# Designing a minibinder for a RelE/ParE family toxin

The target is a type II toxin-antitoxin system RelE/ParE family toxin from Cytophagales.

Target sequence: MTDIYFSQEAEQQLEEIVNYLSENWSEQVKINFLALLADKLQLIVQMPEMYRRSEKREGLRECVLNRQTVLYYKTTPDSIEVVALLSARRGPDE

Starting binder sequence: GTIELKNVKLLYMSEPFEINGIKYVNLELEVYIEDEDGESFAYNSIEPLDENLKLTEPPIVYPYDYGGIDEPYTIDLEGYSIEEIKKLQ

Backbone model:
Amino acid sequence: MTDIYFSQEAEQQLEEIVNYLSENWSEQVKINFLALLADKLQLIVQMPEMYRRSEKREGLRECVLNRQTVLYYKTTPDSIEVVALLSARRGPDE
Amino acid sequence: GTIELKNVKLLYMSEPFEINGIKYVNLELEVYIEDEDGESFAYNSIEPLDENLKLTEPPIVYPYDYGGIDEPYTIDLEGYSIEEIKKLQ
């Protein structure tokens, strides 16, 4: 069984996204995002290498979650580390 | 609604992979939706394939920002083989 966990950076980024969604959109939007995230993580656990290697972040793979967010992760034989959750664009202010 | 192929670009396609006897492919597509602000976005779609490596269902895109809720779009790719899809690059 492959374990999946978030780095400290990714945990902080997730918290920032969740707070942004709750404050600027709604609780239902937050719930939908978390469900999407859970679905993508389940797929990564099943097939860790299905998403392409990142050209921007050496050693990581990238999974586009939605229009706004890309999930970066890396794999070891026993685990998957979510390294970052970053803007799908350059990262401009919104 | 239906997204026409002129509004779709293939950014990446995985090798086919198999889960419980069913073949799949991960497609990363750049999609433009005419009734948005004219911006495109990337979308990952994991699609089942038949024995001839053709999509058995059209990809379904949920293009909303977090707060919108409209019916999803389909991409006009049903029946295309992975070889034909590569031509969208």

Nothing here is measured: every structure and every effect on binding is a prediction.

## The binder's loops and fourth strand

Problem: The starting design, our first incumbent, has no reliable placement on the target, so its contacts are unknown. With tryptophan in place of Tyr66, is it predicted to be a stronger binder or a weaker one?

Solution: Neither; predicted binding is about equal, and the incumbent stays. Trp66 is modelled against target Ile17, Tyr20, Leu21, Trp25, Phe33 and Gln68, yet these contacts bring no clear gain.

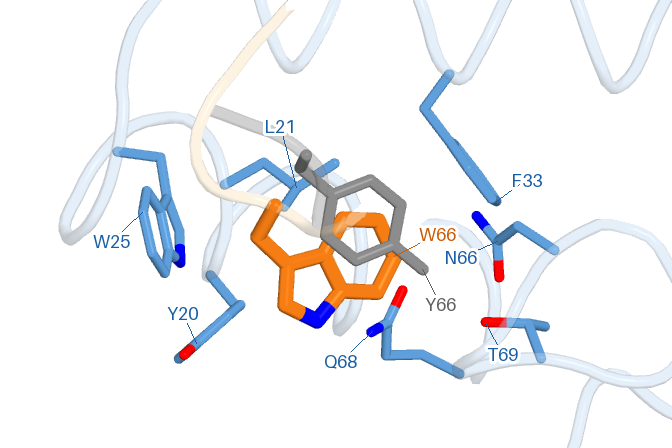
Tryptophan (orange) in place of binder Tyr66 (gray), with target residues including Tyr20, Leu21, Trp25 and Phe33 in blue. Dashes in these pictures mark polar contacts in a single prediction; some don't hold up in repeat predictions, and the text doesn't count them.

Problem: Binder Glu39, in a loop, and Asn44, on the fourth strand, likewise have no known partners. True or false: alanine in place of Glu39 with leucine in place of Asn44 weakens predicted binding.

Solution: True, it is predicted to weaken. This mutant cannot be placed reliably either, so contacts offer no explanation.

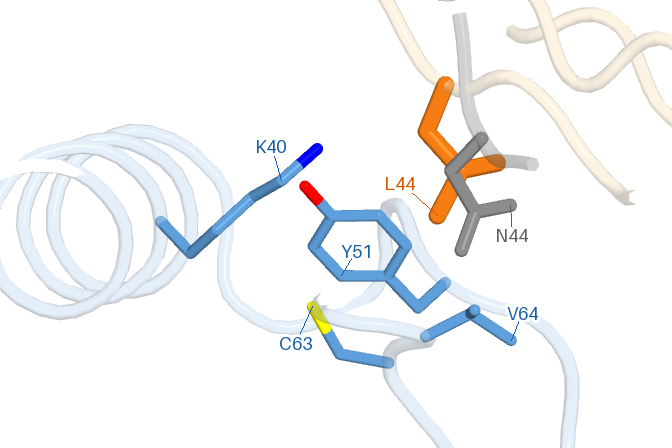
Leucine in place of binder Asn44, with target Lys40, Tyr51, Cys63 and Val64.

Problem: The contacts of binder loop residue Asp65 are also unknown. Would lysine in place of Asp65 be preferred for engaging the target?

Solution: Yes, the mutant is predicted to bind better and becomes the incumbent. Lys65 rests against target Arg67 and Gln68. Charge attraction cannot explain a lysine beside an arginine; its long side chain may instead supply useful packing.

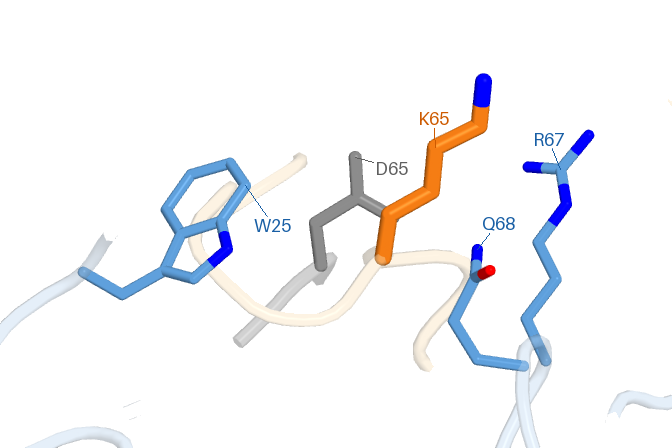
Lysine in place of binder Asp65, with target Trp25, Arg67 and Gln68.

## The target's methionines and helical patch

Problem: Binder loop residue Ser14 only grazes target Met50. Should tryptophan in place of Ser14 be avoided?

Solution: Yes, predicted binding drops sharply. The binder loses its defined placement, perhaps because this spot has too little room for so large a ring.

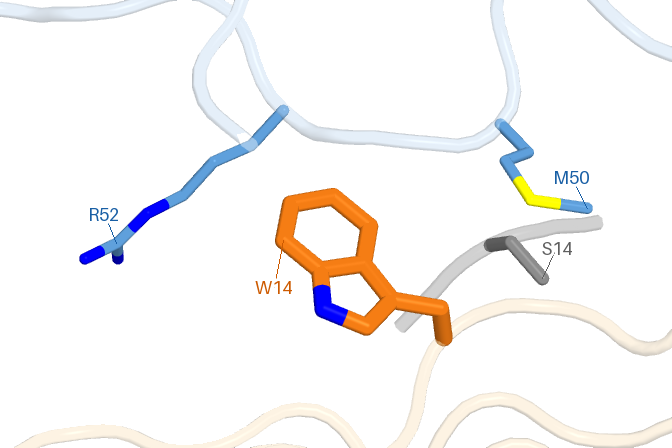
Tryptophan in place of binder Ser14, with target Met50 and Arg52.

Problem: Phe17, on the binder's second strand, lies against target Met47 and Met50. Would binding be better or worse with tyrosine in place of Phe17?

Solution: Far worse, the prediction suggests, and no dependable complex emerges. Tyrosine adds only a hydroxyl, which may be crowded or lack a hydrogen-bond partner beside the nonpolar methionines.

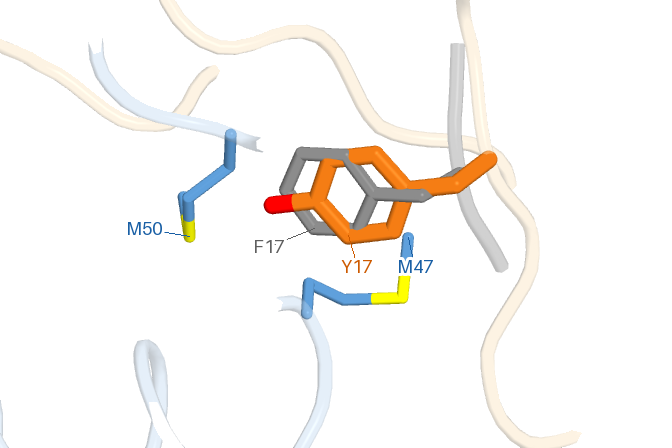
Tyrosine in place of binder Phe17, overlaid on the incumbent's pose, with target Met47 and Met50.

Problem: Glu28, on the binder's third strand, forms a salt bridge with target Arg52, close to the like-charged target Glu62. Binder Tyr66 touches target Leu21, Trp25 and Gln68. With aspartate in place of Glu28 and phenylalanine in place of Tyr66, is the mutant expected to keep, gain or lose binding?

Solution: It is expected to lose a great deal, and its position becomes uncertain. The shorter acid may reach Arg52 poorly, or the missing hydroxyl may matter; the two effects cannot be separated.

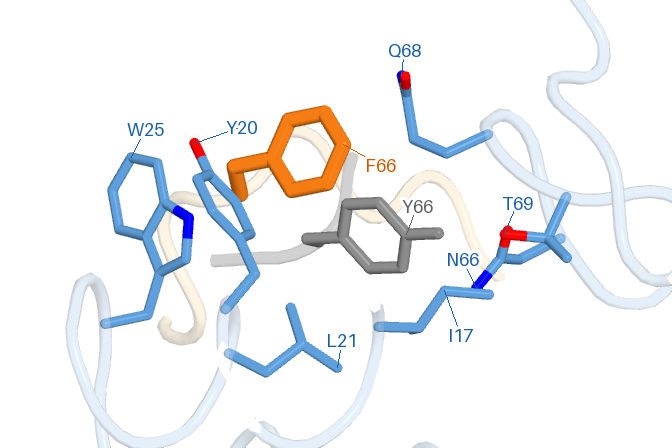
Phenylalanine in place of binder Tyr66, with target residues including Leu21, Trp25 and Gln68.

Problem: Pro59, on the binder's fifth strand, makes no lasting target contact, while Tyr66 meets target Leu21, Trp25 and Gln68. Which better describes the mutant with valine in place of Pro59 and tryptophan in place of Tyr66: stronger than the incumbent, or weaker?

Solution: Stronger, by prediction, and both substitutions carry forward. Val59 finds no steady partner, but Trp66 keeps tyrosine's contacts and adds target Ile17, Tyr20 and Phe33. The larger ring plausibly covers this hydrophobic helical patch better. However, tryptophan alone is neutral in the starting design, so Val59 or the presence of Lys65 may matter too.

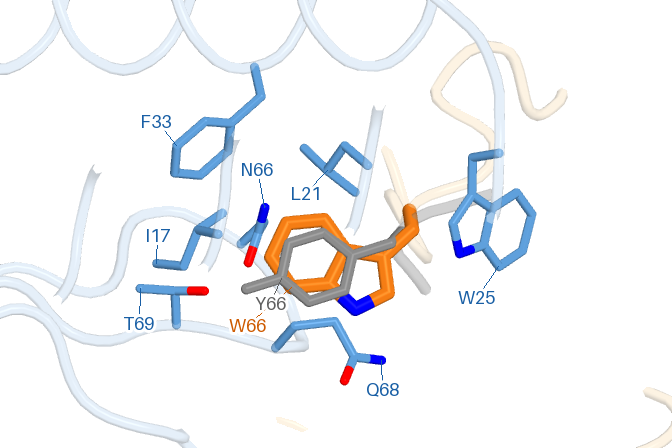
Tryptophan in place of binder Tyr66, with target residues including Ile17, Leu21, Trp25 and Phe33.

## Around target Val64 and Arg67

Problem: Ala42, on the binder's fourth strand, just brushes target Val64. True or false: proline in place of Ala42 makes a weaker predicted binder.

Solution: True, modelled binding weakens, although Pro42 sits more fully against Val64. Proline restricts the backbone and lacks an amide hydrogen, so it probably disturbs the strand.

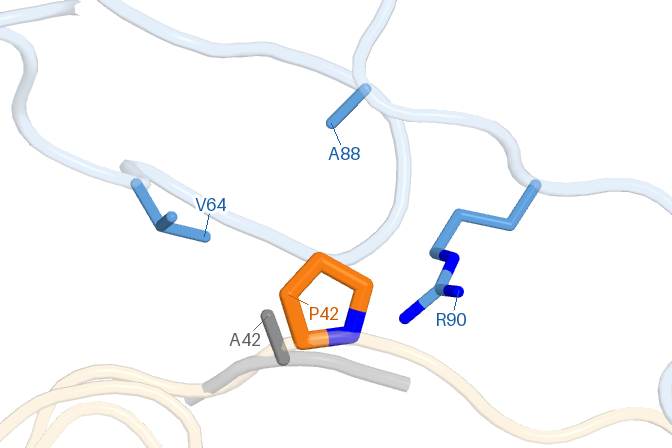
Proline in place of binder Ala42, with target Val64, Ala88 and Arg90.

Problem: Binder Asn44 contacts target Tyr51 and Val64, hydrogen-bonding to the latter's backbone, and binder Lys65 leans on target Arg67. Would serine in place of Asn44 with tyrosine in place of Lys65 be preferred over the incumbent?

Solution: No, the incumbent is predicted to bind far better. Tyr65 touches and hydrogen-bonds to Arg67, but Ser44 loses the backbone bond and only skims target Lys40, Tyr51 and Val64. Binder Asn26 also loses its packing against target Met50. Serine may be too short, though either substitution could be responsible.

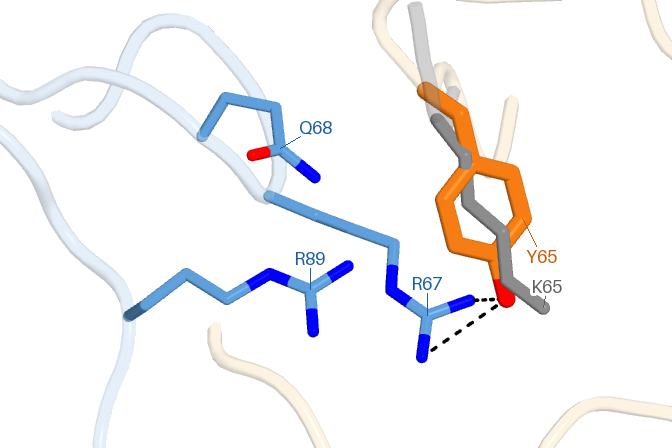
Tyrosine in place of binder Lys65, with target Arg67, Gln68 and Arg89.

Problem: Binder Lys65 contacts target Arg67, and binder Trp66 covers the target's helical patch and Gln68. Should aspartate in place of Lys65 with tyrosine in place of Trp66 be avoided?

Solution: Yes, predicted binding drops. Asp65 hardly reaches target Gln68, and binder Asp35 loses its salt bridge to Arg67. Tyr66 hydrogen-bonds to target Thr69 but gives up target Ile17 and Phe33. Since Val59 remains, it appears insufficient without the lysine and tryptophan pair.

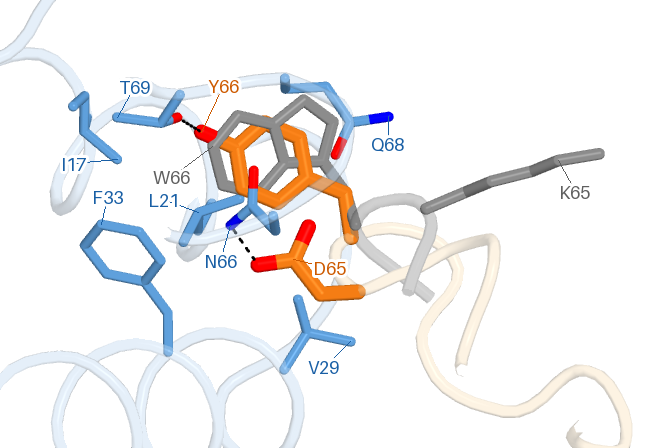
Tyrosine in place of binder Trp66 and aspartate in place of Lys65, with target residues including Ile17, Phe33, Gln68 and Thr69.

Problem: Phe41, on the binder's fourth strand, rests against target Arg67. Would binding be better or worse with histidine in place of Phe41?

Solution: Worse, according to the prediction. His41 still touches Arg67, so contacts alone do not explain this. A smaller, more polar ring may be a poorer surface for arginine.

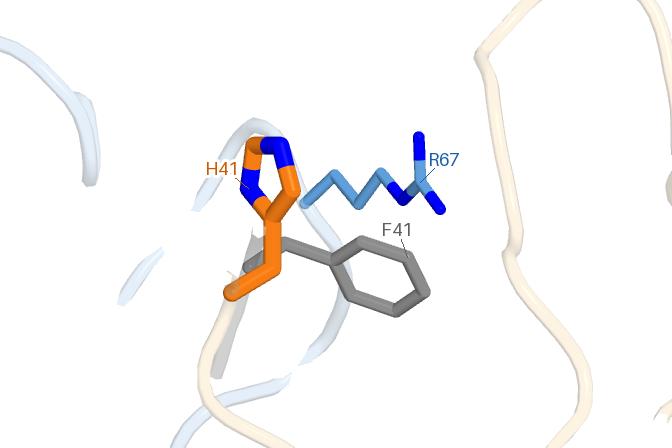
Histidine in place of binder Phe41, with target Arg67.

Problem: Binder Asn44 meets target Tyr51 and Val64 and bonds to the Val64 backbone. With glutamate in place of Asn44, should we expect binding to be kept, gained or lost?

Solution: A loss is expected. Glu44 retains those interactions, but binder Asn26 and Glu28 lose their packing against target Met50 and Arg52, respectively. The longer, charged side chain may shift the neighboring sheet.

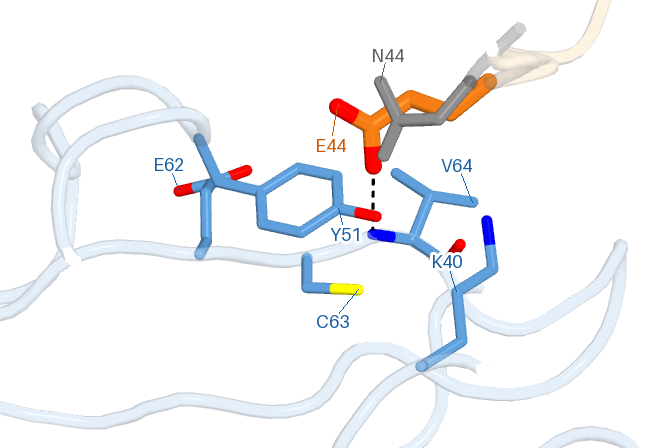
Glutamate in place of binder Asn44, with target residues including Lys40, Tyr51, Glu62 and Val64.

## Across the sheet, from target Leu43 to Arg67

Problem: Ile46, on the binder's fourth strand, touches target Leu43 and Met50. Does leucine in place of Ile46 give a stronger binder than the incumbent, or a weaker one?

Solution: A much stronger one, by prediction, and it becomes the incumbent. Leu46 contacts only Leu43, while binder Tyr12 gains contact with target Met50 and a hydrogen bond to the backbone of target Glu49. Moving the side chain's branch point may let the sheet settle more snugly.

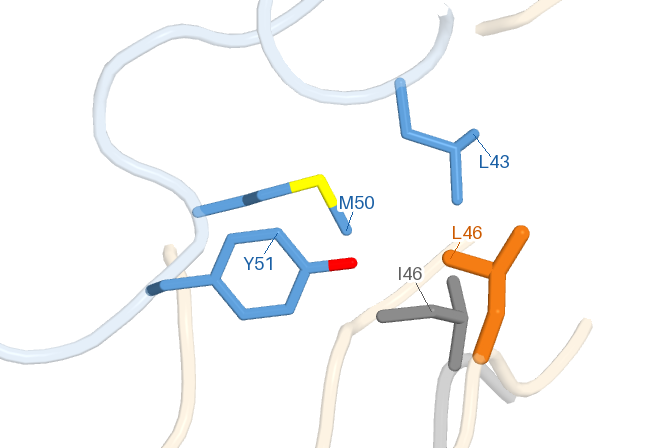
Leucine in place of binder Ile46, with target Leu43, Met50 and Tyr51.

Problem: Binder Phe17 sits against target Met47 and Met50. True or false: leucine in place of Phe17 weakens predicted binding.

Solution: True, and the predicted loss is large. Leu17 reaches both methionines and binder Asn44 gains packing against target Val64, but binder Tyr12 and Ser14 leave Met50, and the bond to target Glu49 disappears. Together with the tyrosine result, this suggests a need for a flat, wholly nonpolar ring.

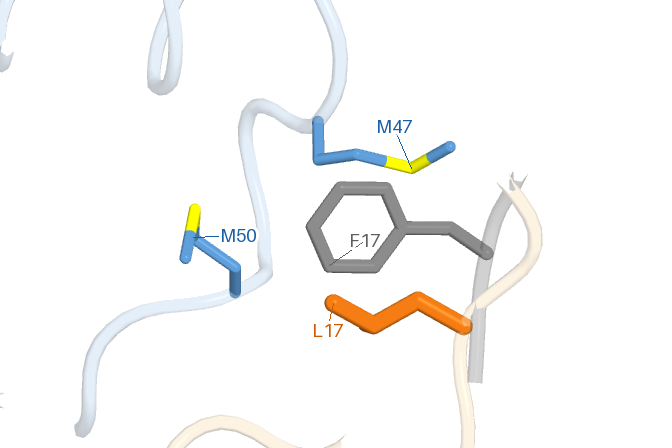
Leucine in place of binder Phe17, with target Met47 and Met50.

Problem: Binder loop residue Asp35 forms a salt bridge with target Arg67. Would glutamate in place of Asp35 be preferred?

Solution: No; neither is predicted to bind better, so the incumbent stays. Glu35 has no lasting target contact, binder Pro63 loses its backbone hydrogen bond to Arg67, and the positive charge of binder Lys65 approaches that arginine. New contact between binder Tyr64 and target Asn66 may compensate.

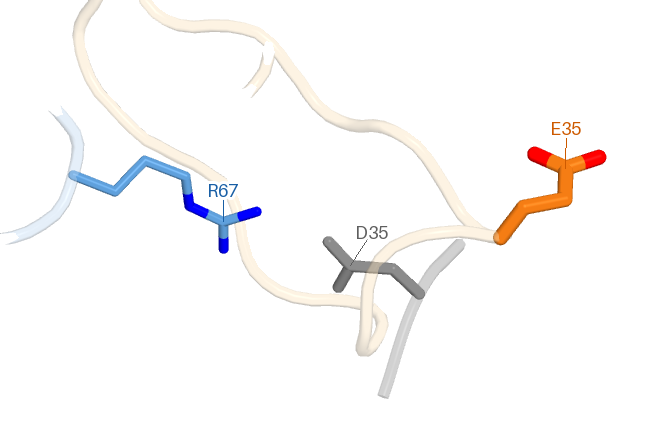
Glutamate in place of binder Asp35, with target Arg67.

Problem: With Leu46 now present, binder Phe41 still lies against target Arg67. Should histidine in place of Phe41 be avoided in this setting?

Solution: Yes, computed binding drops again. His41 keeps the contact and adds a hydrogen bond, but binder Lys65 loses its packing against Arg67. The bond apparently cannot replace what the phenyl ring provides.

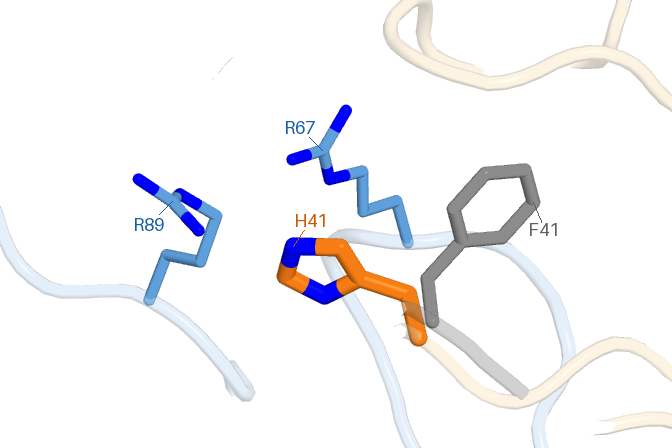
Histidine in place of binder Phe41, with target Arg67 and Arg89.

Problem: Binder Ala42 grazes target Val64, and binder loop residue Ile69 has no consistent target partner. Would binding be better or worse with proline in place of both Ala42 and Ile69?

Solution: Worse, the prediction indicates. Pro42 presses against Val64, Pro69 gains no steady contact, and binder Tyr12 loses its packing against target Met50. Strand distortion would fit both Pro42 mutants, though Pro69 may contribute.

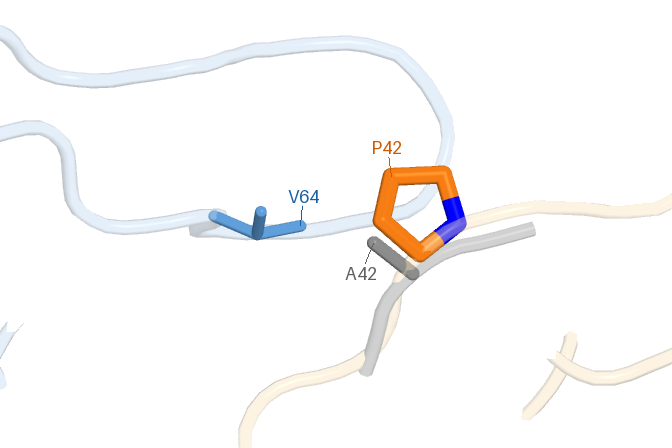
Proline in place of binder Ala42, with target Val64.

Problem: Binder loop residue Ile33 lightly brushes target Arg67, and binder Leu46 contacts target Leu43. With leucine in place of Ile33 and phenylalanine in place of Leu46, is the mutant expected to keep, gain or lose binding?

Solution: It is expected to lose heavily. Leu33 still only brushes Arg67, whose salt bridge with binder Asp35 gives way to one with binder Glu36. Phe46 touches target Leu43 and Met50, while binder Tyr12 loses its hold on target Glu49 and Met50. Like isoleucine, phenylalanine may compete with Tyr12 for Met50, but this pair does not isolate the cause.

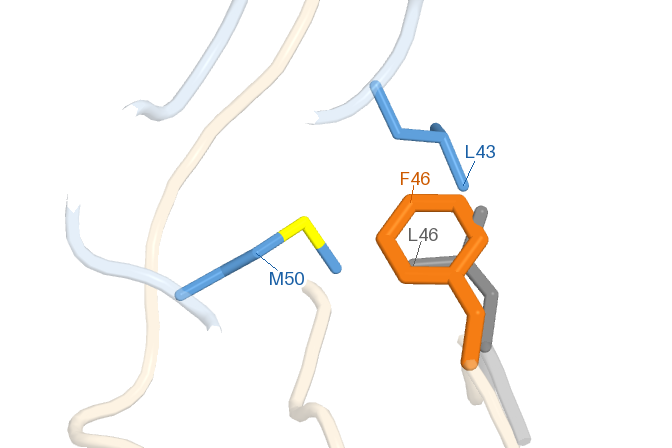
Phenylalanine in place of binder Leu46, with target Leu43 and Met50.

## The whole interface

The best design has leucine in place of Ile46, valine in place of Pro59, lysine in place of Asp65 and tryptophan in place of Tyr66. It is predicted to bind far better than the start, with a confidently modelled interface.

Final binder sequence: GTIELKNVKLLYMSEPFEINGIKYVNLELEVYIEDEDGESFAYNSLEPLDENLKLTEPVIVYPYKWGGIDEPYTIDLEGYSIEEIKKLQ

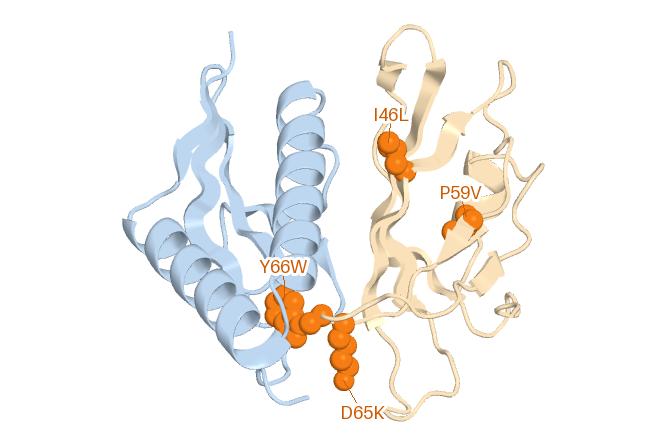
The final complex, with the target pale blue, the binder pale orange and side chains that differ from the start as orange spheres.

The predictions favor closely fitted hydrophobic side chains on the binder: phenylalanine at 17 against target Met47 and Met50, and leucine at 46 against target Leu43, which seems to leave room for binder Tyr12 at Met50. In the loop, they favor lysine at 65 along target Arg67. Tryptophan at 66 covers the target's helical patch, although its gain appears only alongside Lys65 and Val59.

Polar interactions complete the favored interface. Binder Asn26 and Asn44 hydrogen-bond to the backbones of target Met50 and Val64, respectively. Binder acids meet target arginines: Glu28 pairs with Arg52, Glu39 with Arg90, and Asp35 and Asp37 with Arg67, though the Asp35 bridge appears dispensable. Binder Phe41 gives Arg67 an aromatic surface.

The predictions argue against tryptophan at binder position 14, tyrosine or leucine at 17, histidine at 41, proline at 42 and glutamate at 44. Aspartate at 28, serine or leucine at 44 and phenylalanine at 46 are suspect only from paired substitutions. Overall, they favor side chains that preserve their neighbors' contacts over those that merely add one of their own.